A tyrosine, set beside a phenylalanine in a cysteine-flanked loop, was the most distinctive residue of the site on the target, a Lar family restriction alleviation protein from Ruminococcus. A short strand and a long helix completed the surface facing the binder, a nanobody. All structures and binding changes described here were computed predictions rather than experimental observations.

Target sequence: MKNCFYCGGRKVKYQRDAELRVTVKCEKCGSEVSTPYMTEDSARGYWNMKQASLEHAAKRSRKAAAS

Starting nanobody, numbered sequentially along its chain: QVQLVESGGGSVQAGGSLRLSCAASGTTLDDYEMGWFRQAPGKEREGVAALYPLVGLTYYADSVKGRFTVSLDNAKNTVYLQMNSLKPEDTALYYCAAGLITGPGRIDRVKYDYWGQGTQVTVSA

The two are predicted to dock like this:
């Protein structure tokens, strides 16, 4: 489980929209990602991928600034 | 160089809705955290909502959760703030801001390098 990029929180909760698609929310700060998936397992994978993408973008920006 | 232009402000009665727009030019937004801030007279500028265009991660301040929604139109390079169920305490000058993603997010104005001039929202009782 990837930590929340926004605040570093380690726990998430799951909510469903009217079409039963799962949203993943950080329990600490409430930041969220809406997913196209209807299961918590798939939604967790989607969350992990999106947090990792932000971590990569942050590393890229820091590396460019250090040059 | 990122330029941000807000629009869509105005006056509404309590319970009403407005949609603010923040048109960005000069770059794509993939490497940026986008934020909406507001400042009421005599108060400090406070964070309202954030969006990471790269991944669609959103954050809302507790005072606006469930009422405000941030979204992105990539084709227009424009971020929107949909404000529903407006209250008099939402009256403020609303700013759009952008900052490079360099670390953990925090809706904190020091992390944002580019700012629009603001659009006024006034909510009457």
């Amino acid at each position: 489980m990837k930590n929340c990029f926004y605040c570093g929180g380690r726990k998430v909760k799951y909510q469903r929209d009217a079409e039963l698609r799962v949203t993943v929310k950080c329990e600490k700060c409430g930041s969220e990602v809406s997913t196209p998936y209807m299961t918590e397992d798939s939604a967790r994978g989607y969350w992990n991928m999106k947090q990792a993408s932000l971590e990569h973008a942050a590393k890229r920006s820091r590396k460019a600034a250090a040059s | 160089q990122v330029q941000l232009v807000e629009s869509g402000g105005g006056s509404v009665q309590a319970g009403g809705s407005l949609r603010l727009s923040c048109a960005a030019s000069g770059t794509t937004l993939d490497d940026y955290e986008m934020g909406w801030f507001r400042q009421a007279p005599g108060k400090e500028r406070e964070g309202v909502a954030a969006l990471y265009p790269l991944v669609g991660l959103t954050y809302y301040a507790d005072s606006v959760k469930g009422r405000f929604t941030v979204s992105l139109d990539n084709a227009k390079n424009t971020v929107y703030l949909q404000m529903n169920s407006l209250k008099p305490e939402d009256t403020a000058l609303y700013y759009c801001a952008a900052g490079l993603i360099t670390g953990p997010g925090r809706i904190d104005r020091v992390k944002y390098d580019y700012w629009g001039q603001g659009t006024q929202v006034t909510v009457s009782a």

In the starting model, the binder's CDR2 lay across the target's strand and helix, CDR3 reached the helix and the loop bearing target F5 and Y6, and CDR1 met target R60. Each trial was built on and compared with the reference, the best design up to that point.

Trial 1 made the swaps I101L+R106H in CDR3. I101 had rested against target F5 and A58, its backbone hydrogen-bonded to S61, while R106 had grazed target Y6. Predicted binding was reduced. L101 kept the same partners, H106 brushed target Y6 and C7, and binder T102 settled against the helix, but binder G105 lost its backbone hydrogen bond to target Y6. A shift in CDR3 may have been responsible, though neither swap could be singled out.

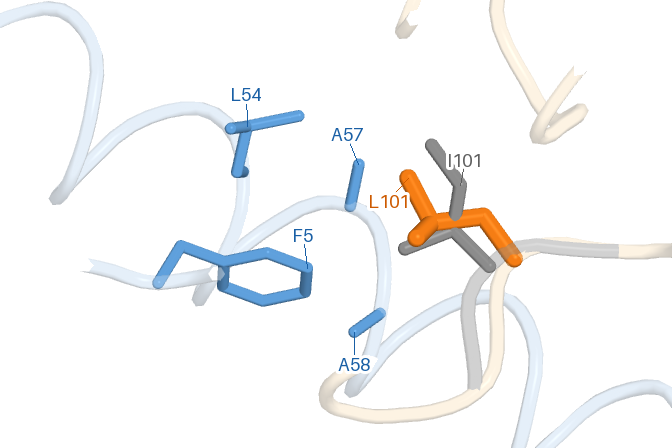
I101L is shown with the old side chain in gray, the new one in orange, and target F5, L54, A57 and A58 in blue. These views use one predicted model apiece and draw its polar contacts as dashes; the text goes by what most predictions agree on, which may be fewer bonds.

Trial 2 introduced E33R+Y59W. E33, in CDR1, had only skimmed target Y6, whereas Y59, in CDR2, had lain against target Y6, C29 and S31. Predicted affinity increased, and this design became the reference. W59 kept those contacts and added a hydrogen bond to the backbone of target C29, while R33 lightly touched target F5. Binder Y52 left target Y6, but binder R106 gained packing and a backbone hydrogen bond there, and binder P104 met target F5. Tryptophan's broad ring and NH donor plausibly suited this patch, although R33 may also have contributed.

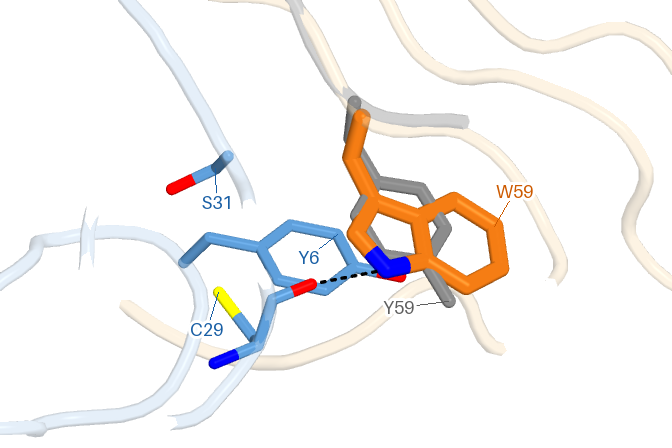
Y59W is shown with target Y6, C29 and S31.

Trial 3, G56E, changed a CDR2 glycine at the fringe of target E32 and V33. The variant was expected to be a weaker binder. The glutamate made no firmer contact, so it may simply have brought an unfavorable negative charge near target E32.

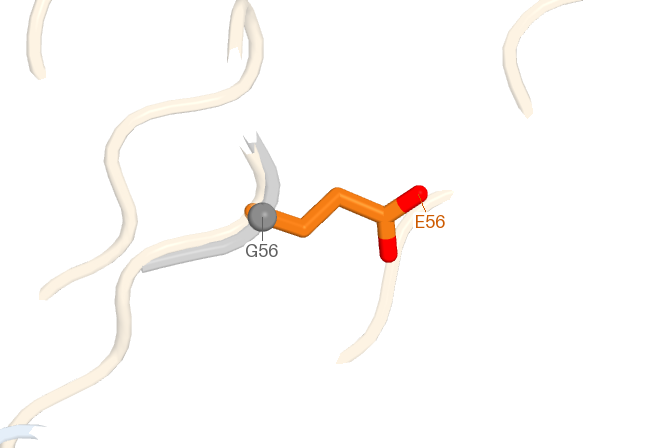
G56E is shown with no target residue close enough to be drawn.

Trial 4 combined D31H+V55T. D31 had formed a salt bridge from CDR1 to target R60, and V55 in CDR2 had leaned on target K50 and L54. Predicted affinity decreased sharply. H31 exchanged the salt bridge for a hydrogen bond to target S61, and T55 kept valine's neighbors. The lost charge pair, a hydroxyl placed against nonpolar surface, or both could account for the drop.

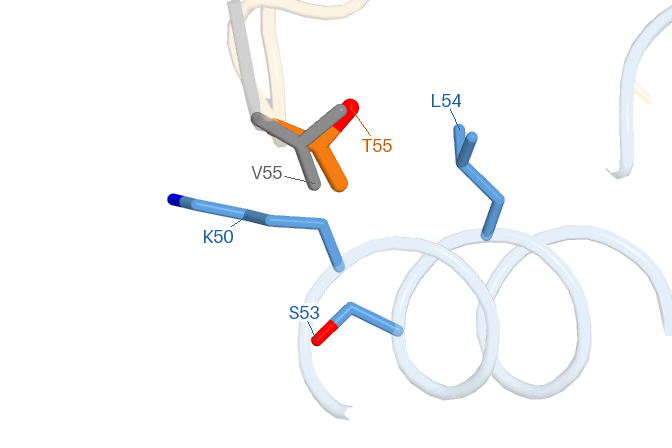
V55T is shown with target K50, S53 and L54.

Trial 5, L57D, replaced the CDR2 leucine that bridged target S31, E32 and V33 in the strand and W47 and L54 in the helix. Predicted binding was greatly reduced. The complex could not be modelled reliably, leaving the new contacts unknown. Aspartate probably fared badly because burying a charge is costly, especially beside an acid such as target E32.

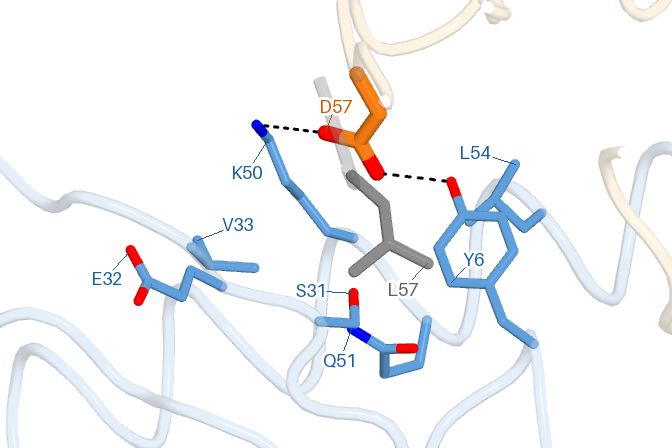
L57D is shown with target residues including S31, E32, V33 and L54.

Trial 6 made the neighboring swap T58K, where the binder's backbone was hydrogen-bonded to that of target E32. The result was expected to be a stronger binder, and K58 was carried forward. The backbone bond remained and no salt bridge appeared, so the contacts did not explain the gain. Longer-range attraction to target E32 was one possibility.

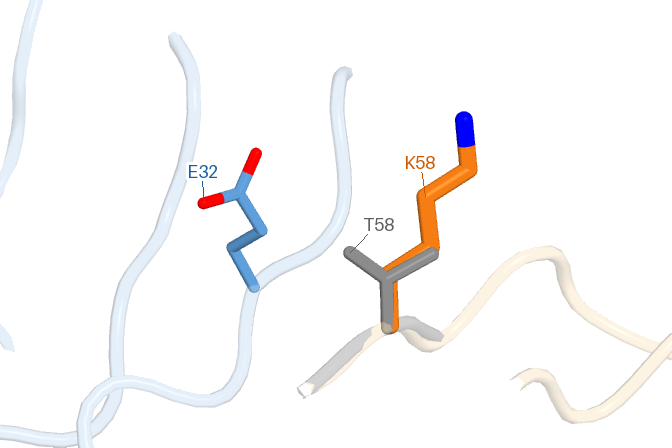
T58K is shown with target E32.

Trial 7, L57V, returned to the leucine between the target's strand and helix. Predicted affinity decreased steeply. Of the leucine's partners, valine retained only target V33, although binder Y52 regained target Y6. Nonpolar character alone was apparently insufficient, since the shorter side chain no longer reached the helix.

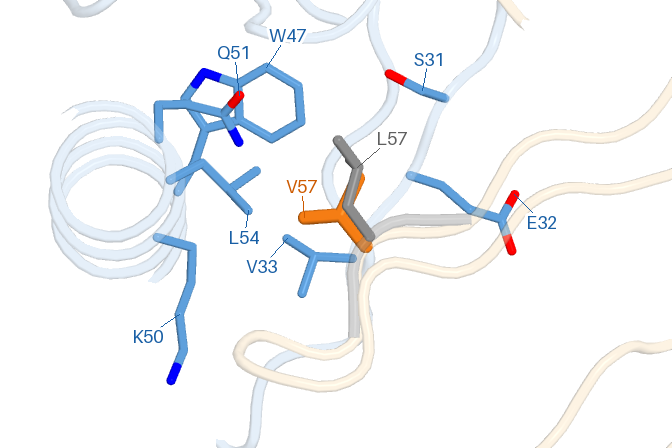
L57V is shown with target residues including S31, V33, W47 and L54.

In trial 8, I107A trimmed a CDR3 residue that held target Y6 through both packing and a backbone hydrogen bond. This design was expected to be a much weaker binder. Yet A107 kept both interactions, binder D108 gained hydrogen bonds to target Y6, and binder R106 was no longer near the like charge of target K28. These contacts did not explain the loss, but isoleucine's bulk may have covered the tyrosine better or braced CDR3.

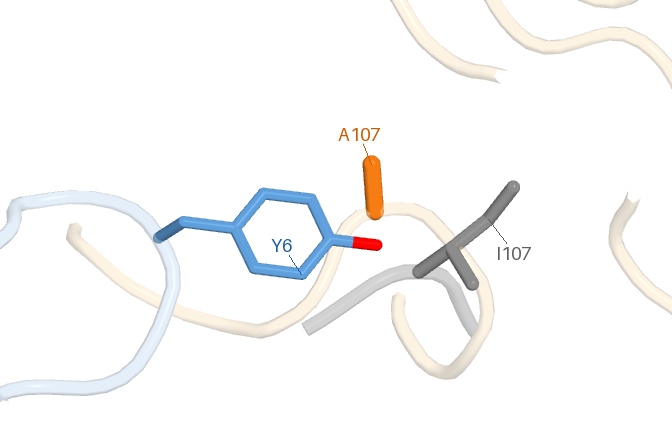
I107A is shown with target Y6.

Trial 9 paired W59Y+I107L. Both old residues had touched target Y6, and W59 had also engaged target C29 and S31. Predicted binding was severely reduced, and no dependable arrangement of the complex emerged. Restoring tyrosine probably gave up the bond to target C29, and leucine's different branching may have fitted poorly, but the two effects could not be separated.

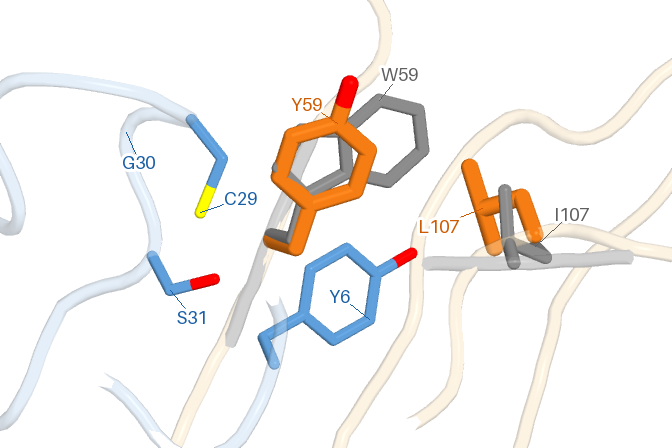
W59Y+I107L is shown with target Y6, C29, G30 and S31.

Trial 10, Y52R, altered a CDR2 ring that sat against target F5 and L54. There was a large decrease in predicted affinity. The binder's placement became uncertain, but a flexible, charged side chain was presumably a poor substitute for an aromatic ring on this hydrophobic patch.

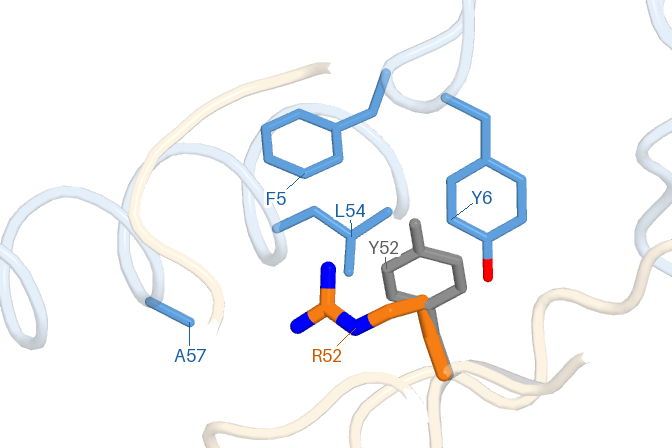
Y52R is shown with target F5, Y6, L54 and A57.

Trial 11, R109N, changed a CDR3 residue that had no persistent contact with the target. Predicted binding was improved, and N109 joined the reference. Asparagine made no lasting contact either, so any benefit was probably indirect, through loop conformation or overall charge.

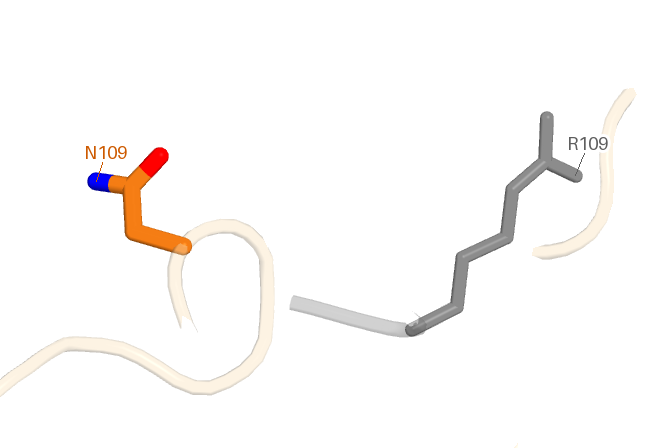
R109N is shown with the old binder laid onto the new pose and no target residue near enough to be drawn.

Trial 12, I107T, revisited the isoleucine lying against target Y6. Predicted affinity decreased. Threonine preserved the packing and the backbone bond, and it shares isoleucine's branching while being smaller and more polar. That it cost less than alanine had was consistent with a preference for suitably shaped nonpolar bulk.

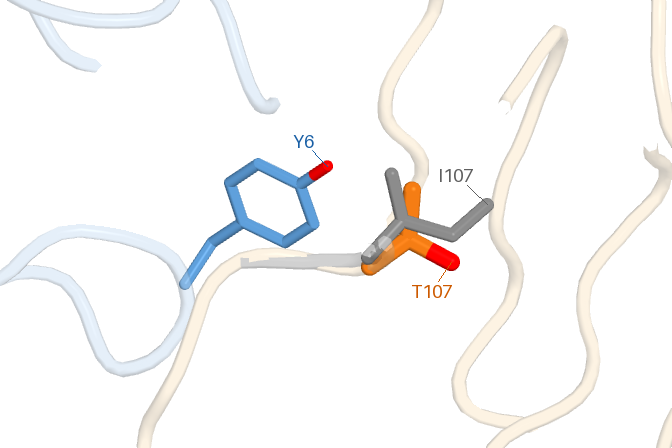
I107T is shown with target Y6.

Trial 13 applied L57H+K58N to the leucine spanning strand and helix and the lysine whose backbone paired with target E32. The variant was expected to be a far weaker binder. N58 kept the backbone bond, while H57 formed hydrogen bonds to target Y6, S31 and Q51 but lost target L54. Target Y6 now engaged binder A50 and L51, losing its contacts with binder I107 and its packing with R106. The new hydrogen bonds apparently could not offset this rearrangement, and removing the lysine may have added to the cost.

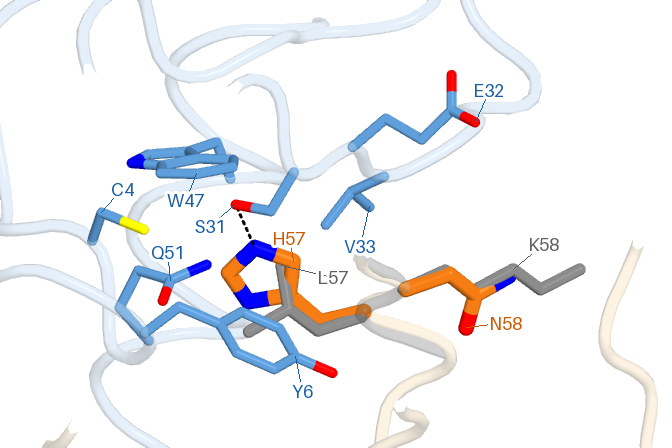
L57H+K58N is shown with target residues including Y6, S31, E32, W47 and Q51.

Trial 14, W59Q, replaced the tryptophan covering target Y6, C29 and S31. Predicted binding was strongly reduced. Glutamine still hydrogen-bonded to the backbone of target C29 but no longer packed against that residue, and the backbone bond of binder G105 moved from target F5 to Y6. This suggested that the ring's surface mattered beyond its hydrogen bond.

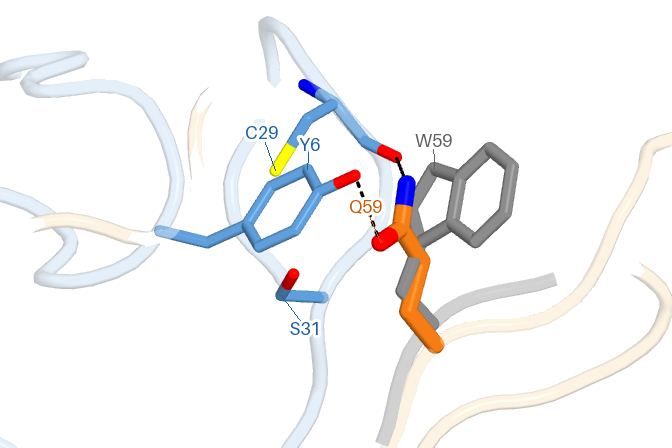
W59Q is shown with target Y6, C29 and S31.

Trial 15, T102F, enlarged a CDR3 residue whose backbone bonded to target R62. Predicted binding was essentially unchanged, and the reference kept threonine. Phenylalanine retained the bond and added packing against target S61, R62 and A65, a surface near the chain's end that was perhaps too exposed or mobile to reward it.

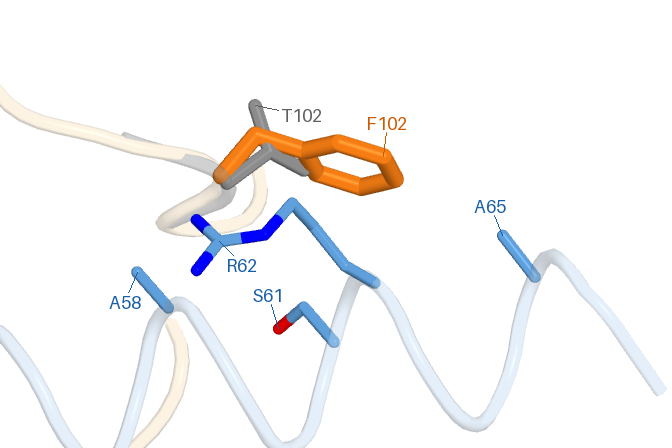
T102F is shown with target A58, S61, R62 and A65.

Trial 16, G56H, again changed the glycine bordering target E32 and V33. Predicted affinity stayed about the same, and the swap was not kept. Histidine likewise made only glancing contact. The position seemed to have room for a side chain, pointing to charge rather than size as the earlier difficulty with glutamate.

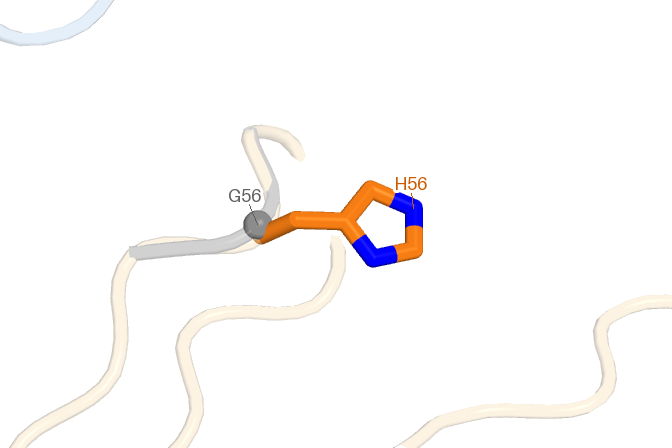
G56H is shown with no target residue close enough to be drawn.

The best design overall carried E33R+T58K+Y59W+R109N. It was expected to be a much stronger binder than the starting nanobody, and its interface was modelled with confidence.

Final sequence: QVQLVESGGGSVQAGGSLRLSCAASGTTLDDYRMGWFRQAPGKEREGVAALYPLVGLKWYADSVKGRFTVSLDNAKNTVYLQMNSLKPEDTALYYCAAGLITGPGRIDNVKYDYWGQGTQVTVSA

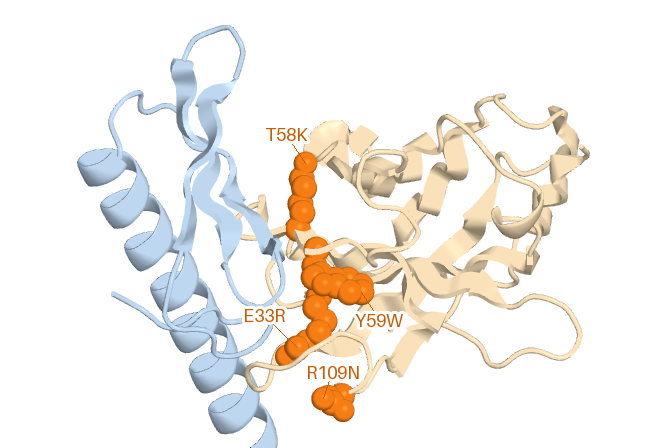
The whole final complex is shown with the target in pale blue, the binder in pale orange, and side chains that differ from the start as orange spheres.

Against this target, the predictions favored a binder with closely fitted nonpolar side chains: leucine at 57 between strand and helix, tyrosine at 52 against target F5 and L54, and tryptophan at 59 and isoleucine at 107 around target Y6. Backbone hydrogen bonds tied binder position 58 to the strand and CDR3 to the loop and helix. Lysine at binder position 58 and asparagine at 109 were preferred without making new contacts, whereas the support for binder D31, R33, V55, I101 and R106 came only from paired swaps. The predictions disfavored charged replacements at binder positions 52 and 57, an acid at 56, and smaller side chains at 57, 59 or 107. Extra bulk at 56 or 102 brought no predicted gain, and additional hydrogen bonds did not appear to compensate for poorer packing at the center of the site.